Q: The site on 5-hydroxyisourate hydrolase mixes greasy leucine side chains with polar groups and exposed backbone, spread over strands and loops. How can a nanobody cover the hydrophobic parts while giving the polar ones hydrogen-bond partners?

The target is: MISTHILDTNLGKPAAQVEVKLFHAATHELIATAITNQDGRVSDFGIKNLGKGAYQLEFEVAPYFSSQQIKTFFPRVCIQFFIEDTNQHYHIPLLISPFAYSTYRGS

The starting nanobody is: EVQLVESGGGLVQPGGSLTLSCAASGFSISTYMMAWYRQAPGKKRELVAYILPSGRTVYMKSVKGRFTISRDNAKNSVYLQMNSLRAEDTAVYYCAALELDSMRYYWGQGTLVTVSS

Folding the sequences together gives this model.
């Protein structure tokens, strides 16, 4: 249903061991937590029944950069998105560096 | 058979300008993030700038306002215009391509830029 992939554009490689949290956007109710694997991926959050609506991913990027002794402007990155068709897969990648990020809807 | 070939490196005086080119073959850059990285002697490779298929650009702080990344999808090429060059810009510059659906990087072999008087 929902997946992500984090690339560390500062180093040009996957960002492993980043904690990612999924919330309902309106209530900020926590739905799931996961940690990126060695390829920087969370392939699913173990959640089968998500309805239509707004959701938020929160990426705990500050601990990731601090483990490399790099200061970052971002304590975490928050990305809100809509689910309109509950039968589709939603891939939300993150390109992260210490002072900038980019996201897009993945294929 | 994916290849990225950088050109345009060389010796330039402080305050000068240089344009780097990166010609891609074996794939179309139109759907890739294209980027320039650099590595100075004794230092880690660092991101200089990237450009997304949408045209959105990101620059490292020390080059913002001096360097411009651009892409020409019709020529399958990426450029880095470097202005107001400083001694600390001396490095080997690498072109890189990121396949956005797989997050796989492809790298060029690099071109040397030396800024010295």
């Amino acid at each position: 249903m929902i997946s992500t992939h984090i690339l560390d554009t500062n180093l040009g490689k996957p960002a492993a061991q980043v904690e990612v949290k999924l919330f309902h956007a309106a209530t900020h109710e926590l739905i799931a937590t996961a940690i990126t694997n060695q390829d920087g991926r969370v392939s699913d959050f173990g959640i089968k029944n998500l309805g239509k609506g707004a959701y938020q991913l929160e990426f705990e990027v500050a601990p990731y950069f601090s483990s490399q002794q790099i200061k970052t402007f971002f304590p975490r990155v928050c990305i809100q998105f809509f689910i309109e068709d509950t039968n589709q897969h939603y891939h939300i990648p993150l390109l992260i560096s210490p002072f900038a990020y980019s996201t897009y809807r993945g294929s | 058979e994916v290849q990225l070939v950088e050109s345009g490196g060389g010796l330039v005086q402080p305050g000068g300008s240089l344009t780097l080119s990166c010609a891609a073959s074996g794939f179309s850059i139109s759907t890739y993030m294209m980027a320039w990285y650099r590595q100075a002697p004794g230092k880690k490779r660092e991101l200089v700038a990237y450009i997304l298929p949408s045209g959105r650009t990101v620059y490292m702080k020390s080059v913002k306002g001096r360097f411009t990344i651009s892409r020409d999808n019709a020529k399958n090429s990426v450029y880095l215009q470097m202005n107001s060059l400083r001694a600390e810009d001396t490095a080997v510059y690498y072109c890189a391509a990121l396949e956005l659906d797989s997050m796989r990087y492809y790298w060029g072999q690099g071109t040397l830029v030396t800024v010295s008087s």

A: Comparing mutants with the current lead, initially that starting sequence, offers clues. Every structure and shift in binding here is a prediction, not a measurement. Numbering runs sequentially along each chain, not by an antibody scheme.

Q: Does S102Q with M103V, in CDR3, improve binding, or is it a liability?

A: It's a predicted liability. Binder Met103 rests against target His5, Leu7 and Leu95, while binder Ser102 only grazes target His5 and Arg41. The mutant can't be placed reliably. Valine may be too short for that patch, though glutamine could share the blame.

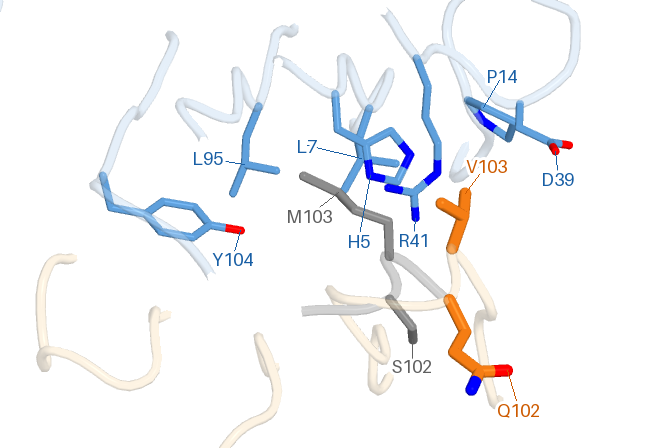
M103V and S102Q, with old side chains gray, new ones orange, and target residues, including His5, Leu7, Arg41 and Leu95, blue. Throughout, dashed lines are the polar contacts of just the one model drawn; the text follows the consensus of the predictions, so the two can differ.

Q: How would Y50H with L52I, in CDR2, alter the interaction?

A: It would be expected to weaken it. Binder Tyr50 lies against target Thr9 and hydrogen-bonds to target Ser102; binder Leu52 brushes target Leu95 and Ser102. The new contacts are uncertain, but the shorter histidine may not span both of tyrosine's partners.

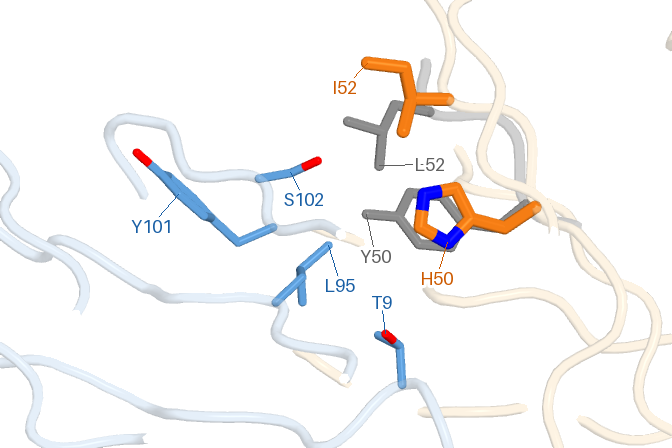
Y50H and L52I beside target Thr9, Leu95 and Ser102.

Q: Does S102T alone push affinity up or down?

A: Neither direction, the prediction suggests, so the current lead stays. Where serine skims target His5 and Arg41, threonine hydrogen-bonds to that arginine through its backbone. The added methyl seems tolerated without clear benefit.

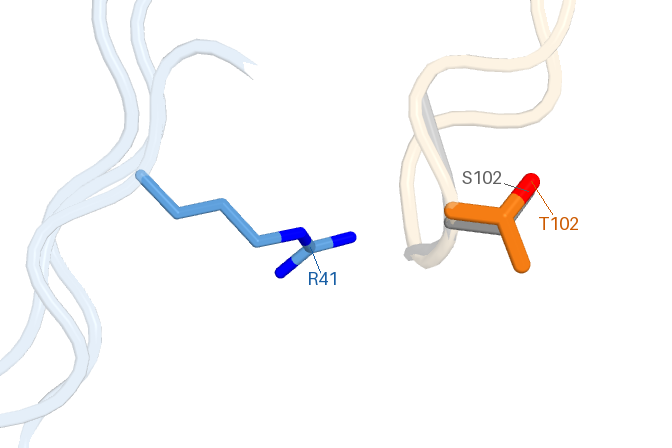
S102T beside target Arg41.

Q: Is R104E with Y105F, in CDR3, an improvement or a liability?

A: A liability, as modelled. Binder Arg104 has no steady partner, while binder Tyr105 covers target Leu7 and Gly12. With no trustworthy pose, the charge reversal can't be separated from the loss of the hydroxyl.

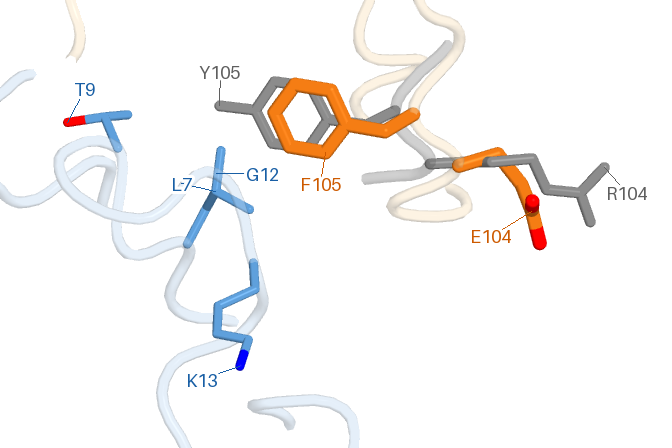
R104E and Y105F with target Leu7, Gly12 and Lys13.

Q: What would Y50N alone do to the interaction?

A: It's predicted to weaken it. The mutant's placement is unresolved, but asparagine probably lacks the size to cover target Thr9 and reach target Ser102. As with histidine, being able to hydrogen-bond seems insufficient to replace tyrosine.

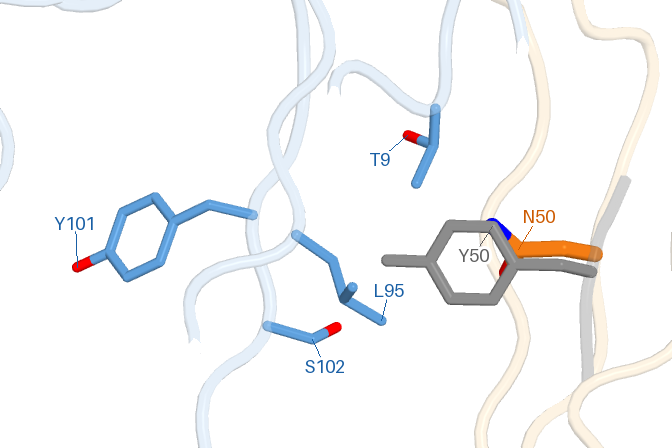
Y50N beside target Thr9, Leu95 and Ser102.

Q: I'd welcome your opinion on whether R56E, M103F and Y105V together push affinity up or down.

A: Up, by prediction, and this becomes the current lead. Binder Phe103 keeps methionine's partners and adds target Ile6, plausibly because a broad ring covers the strands better. In CDR2, Glu56 retains the hydrogen bond to target Ser102 but loses arginine's bond to the backbone of target Tyr101. Binder Val105 gives up target Leu7 and hardly reaches Gly12. No single change can take the credit.

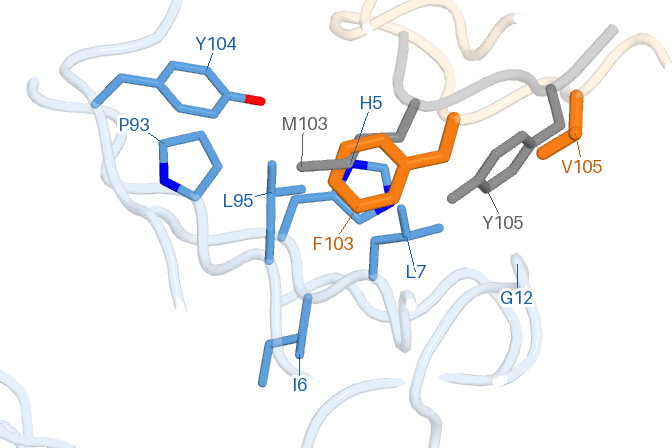
M103F and Y105V with target His5, Ile6, Leu7, Gly12 and Leu95.

Q: Do L52F, D101I and V105L help binding or hurt it?

A: They hurt predicted binding. In the current lead, binder Leu52 sits against target Leu95, binder Asp101's backbone bonds to target Arg41, and binder Val105 grazes target Gly12. No dependable pose emerges, so crowding by the larger side chains is only a guess.

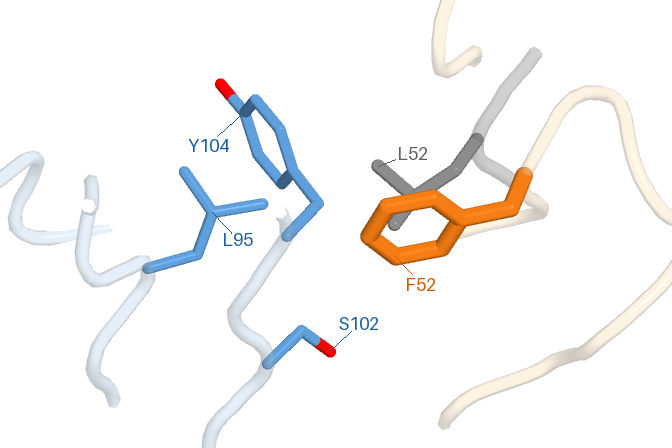
L52F beside target Leu95, Ser102 and Tyr104.

Q: How would L100E with F103M affect the interaction?

A: It would weaken it greatly, the modelling suggests. CDR3's Leu100 leans on target Tyr104, and binder Phe103 covers the patch around target Leu7. The mutant has no convincing placement; putting a charge at one hydrophobic contact and removing the ring from another may undermine both.

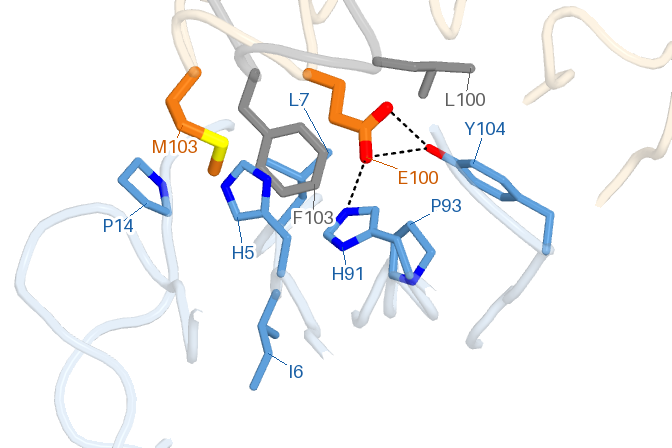
L100E and F103M with target His5, Ile6, Leu7 and Tyr104.

Q: Does S102T with V105Y move affinity up or down?

A: Far up, as computed, and both carry forward into the current lead. Binder Tyr105, the starting residue, again covers target Leu7 and Gly12, which valine largely misses. Binder Thr102, like serine, only brushes target His5 and Arg41. Since S102T alone is neutral in the starting design, the ring's reach is the likelier cause.

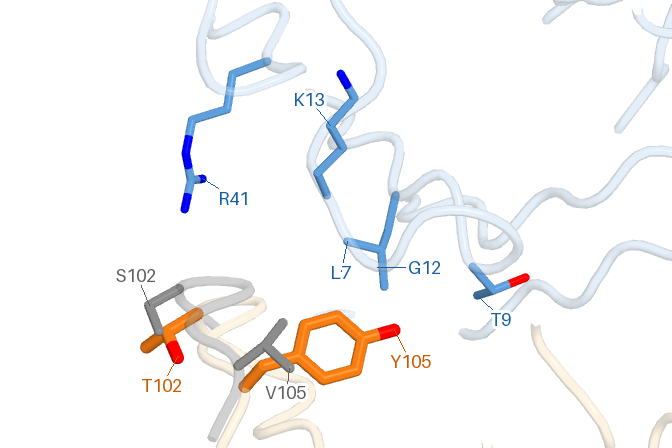
V105Y and S102T with target Leu7, Gly12 and Arg41.

Q: Does L52F with D101T improve binding, or is it a liability?

A: It's a large predicted liability. Binder Phe52 presses on target Leu95, Ser102 and Tyr104, more contact than leucine makes, and binder Met33 also meets that Leu95. But binder Glu56 loses its bond to target Ser102, binder Val58 leaves target Ala100, and binder Thr101 lacks aspartate's light touch on target Arg41. The ring may win its contacts by displacing the rest of CDR2.

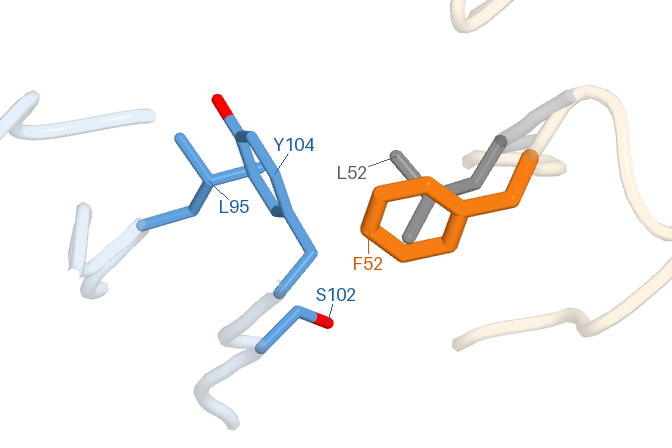
L52F with target Leu95, Ser102 and Tyr104.

Q: How would E56R with L100V change the interaction?

A: It's expected to weaken it sharply. Binder Glu56 bonds to target Ser102, while binder Leu100 meets target Tyr104 with both its side chain and a backbone hydrogen bond. The new arrangement is unclear. Arginine bonds to that serine in the starting design, so the shorter valine is suspect, though not isolated.

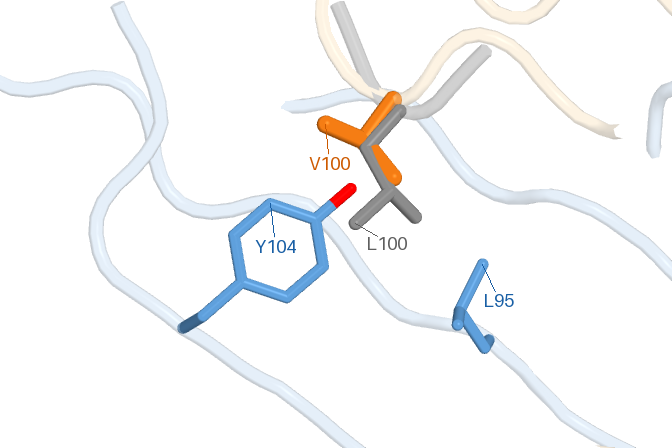
L100V beside target Leu95 and Tyr104.

Q: Which way do L98I, L100R and Y105L, all in CDR3, push affinity?

A: Down, in the prediction. Binder Ile98 keeps leucine's contact with target Leu7. Binder Arg100 holds target Tyr104 and adds a bond to the backbone of target Arg105, while binder Met33 and Asp101 gain contacts with target Leu95 and Ser107, respectively. However, binder Leu105 loses target Leu7 and scarcely meets Gly12, and binder Val58 leaves target Ala100. Those packing losses may outweigh the gains.

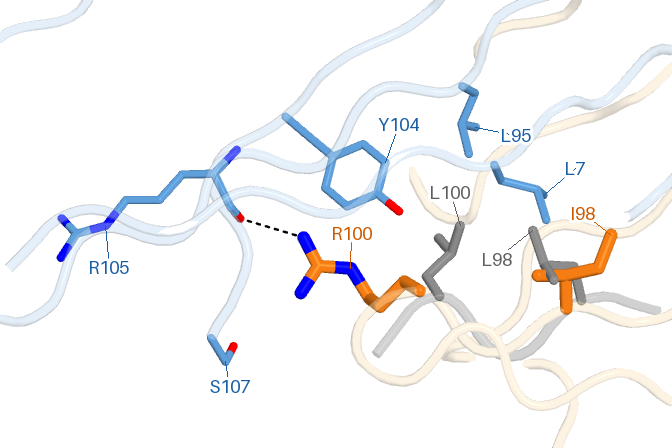
L100R and L98I with target Leu7, Tyr104, Arg105 and Ser107.

Q: Is V58M with F103I a benefit or a liability?

A: A severe liability, as modelled. Binder Val58 nestles against target Phe99 and Ala100, and binder Phe103 now spans target His5, Ile6, Leu7, Pro93 and Leu95. The mutant can't be positioned with confidence. Isoleucine may cover less than the ring, or methionine may be too long for valine's place.

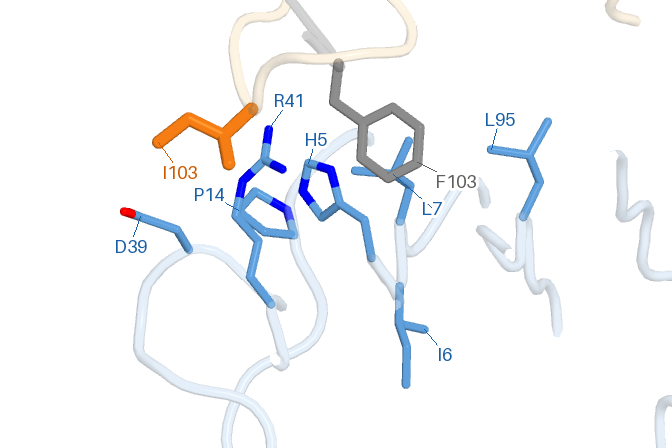
F103I with target His5, Ile6, Leu7 and Leu95.

Q: What would E56I with Y59L, in CDR2, do to the interaction?

A: It would be predicted to weaken it greatly. Isoleucine's side chain cannot replace glutamate's hydrogen bond to target Ser102, and leucine loses tyrosine's faint contact with target Phe99. Neither finds a steady partner, and binder Val58 comes off target Ala100, suggesting this edge of the interface loosens.

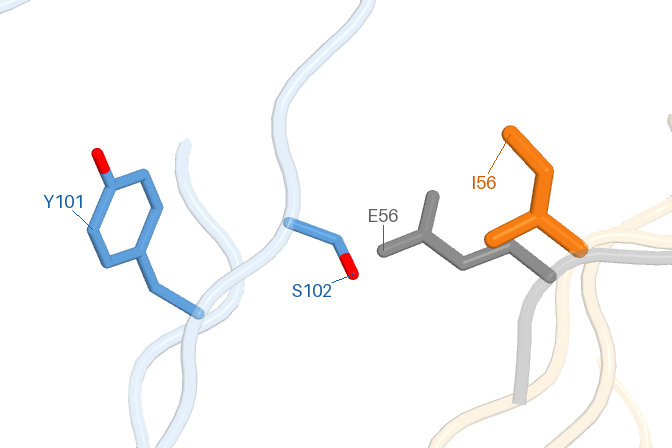
E56I beside target Tyr101 and Ser102.

Q: In your view, does L100Y send affinity up or down?

A: Far down, by prediction. Leucine packs against and backbone-bonds to target Tyr104, whereas the mutant yields no reliable pose. Two tyrosines can stack in principle, but this position seems to suit leucine's size and shape.

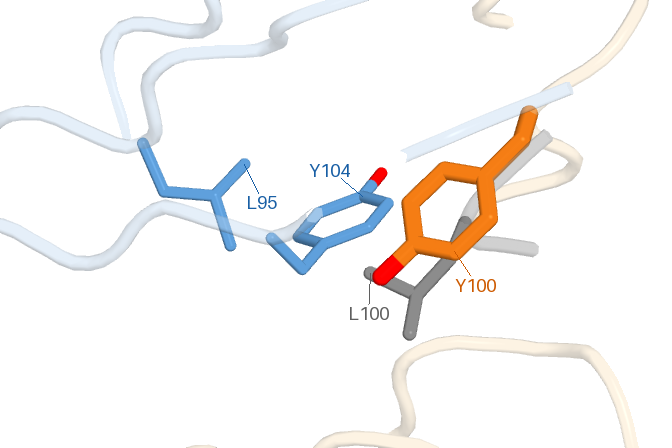
L100Y beside target Leu95 and Tyr104.

Q: Does L100Y combined with E56T and D101A improve binding or impair it?

A: It badly impairs computed binding. Besides the contact with target Tyr104, this risks binder Glu56's bond to target Ser102 and binder Asp101's glancing contacts with target Arg41 and Ser107. The resulting geometry is uncertain, and L100Y alone could account for the drop.

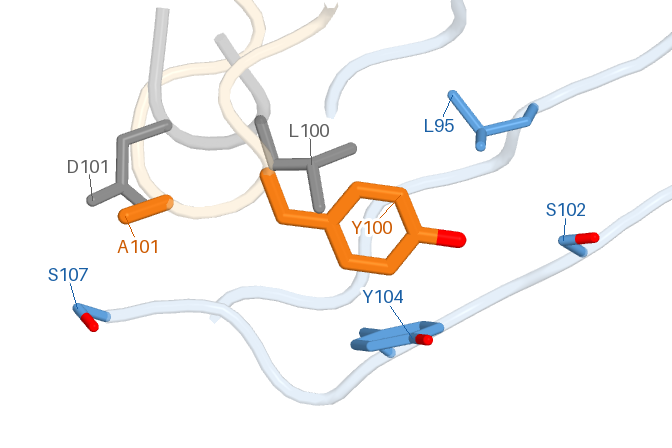
L100Y and D101A with target Leu95, Tyr104 and Ser107.

Q: How would L98V change the interaction?

A: It's predicted to strengthen it, making this the current lead. Valine only grazes target Leu7, where leucine sits snugly. Binder Asp101 gains a backbone hydrogen bond to target Arg41, while binder Phe103 loses target Pro93. These contacts don't clearly explain the gain; perhaps a smaller side chain lets CDR3 settle differently.

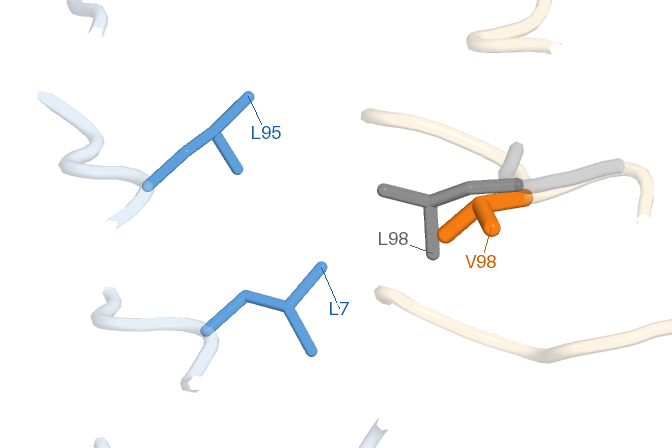
L98V beside target Leu7 and Leu95.

Q: Which design ranks highest overall?

A: That one, carrying R56E, L98V, S102T and M103F relative to the start. Its predicted binding is far better than the starting design's, with moderate confidence in the interface.

Its sequence is: EVQLVESGGGLVQPGGSLTLSCAASGFSISTYMMAWYRQAPGKKRELVAYILPSGETVYMKSVKGRFTISRDNAKNSVYLQMNSLRAEDTAVYYCAAVELDTFRYYWGQGTLVTVSS

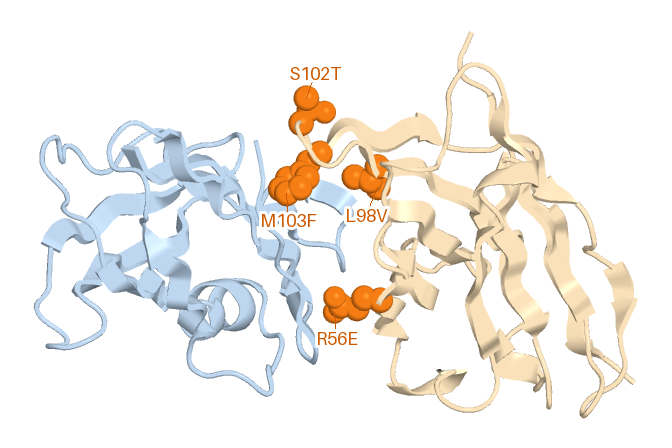
The whole final complex, with the target pale blue, the binder pale orange, and side chains that differ from the start as orange spheres.

Q: So what does this target want from a binder?

A: In CDR3, the predictions favor aromatic Phe103 over target His5, Ile6, Leu7 and Leu95, and Tyr105 over target Leu7 and Gly12. They also favor binder Leu100 against target Tyr104, and a compact valine at binder position 98.

In CDR2, they favor Tyr50 and Glu56 as hydrogen-bond partners for target Ser102, with modest hydrophobic side chains alongside: Leu52 on target Leu95 and Val58 on target Ala100. Framework Tyr37 and Leu47 hold target Thr9, though neither is varied.

The clearest changes to avoid are Y50N and L100Y, each of which lowers predicted binding alone. Combined changes also caution against a ring at binder position 52, a nonpolar side chain at 56, and losing the rings at 103 or 105. Overall, the predictions favor keeping both loops seated over adding contacts in one place at another's expense.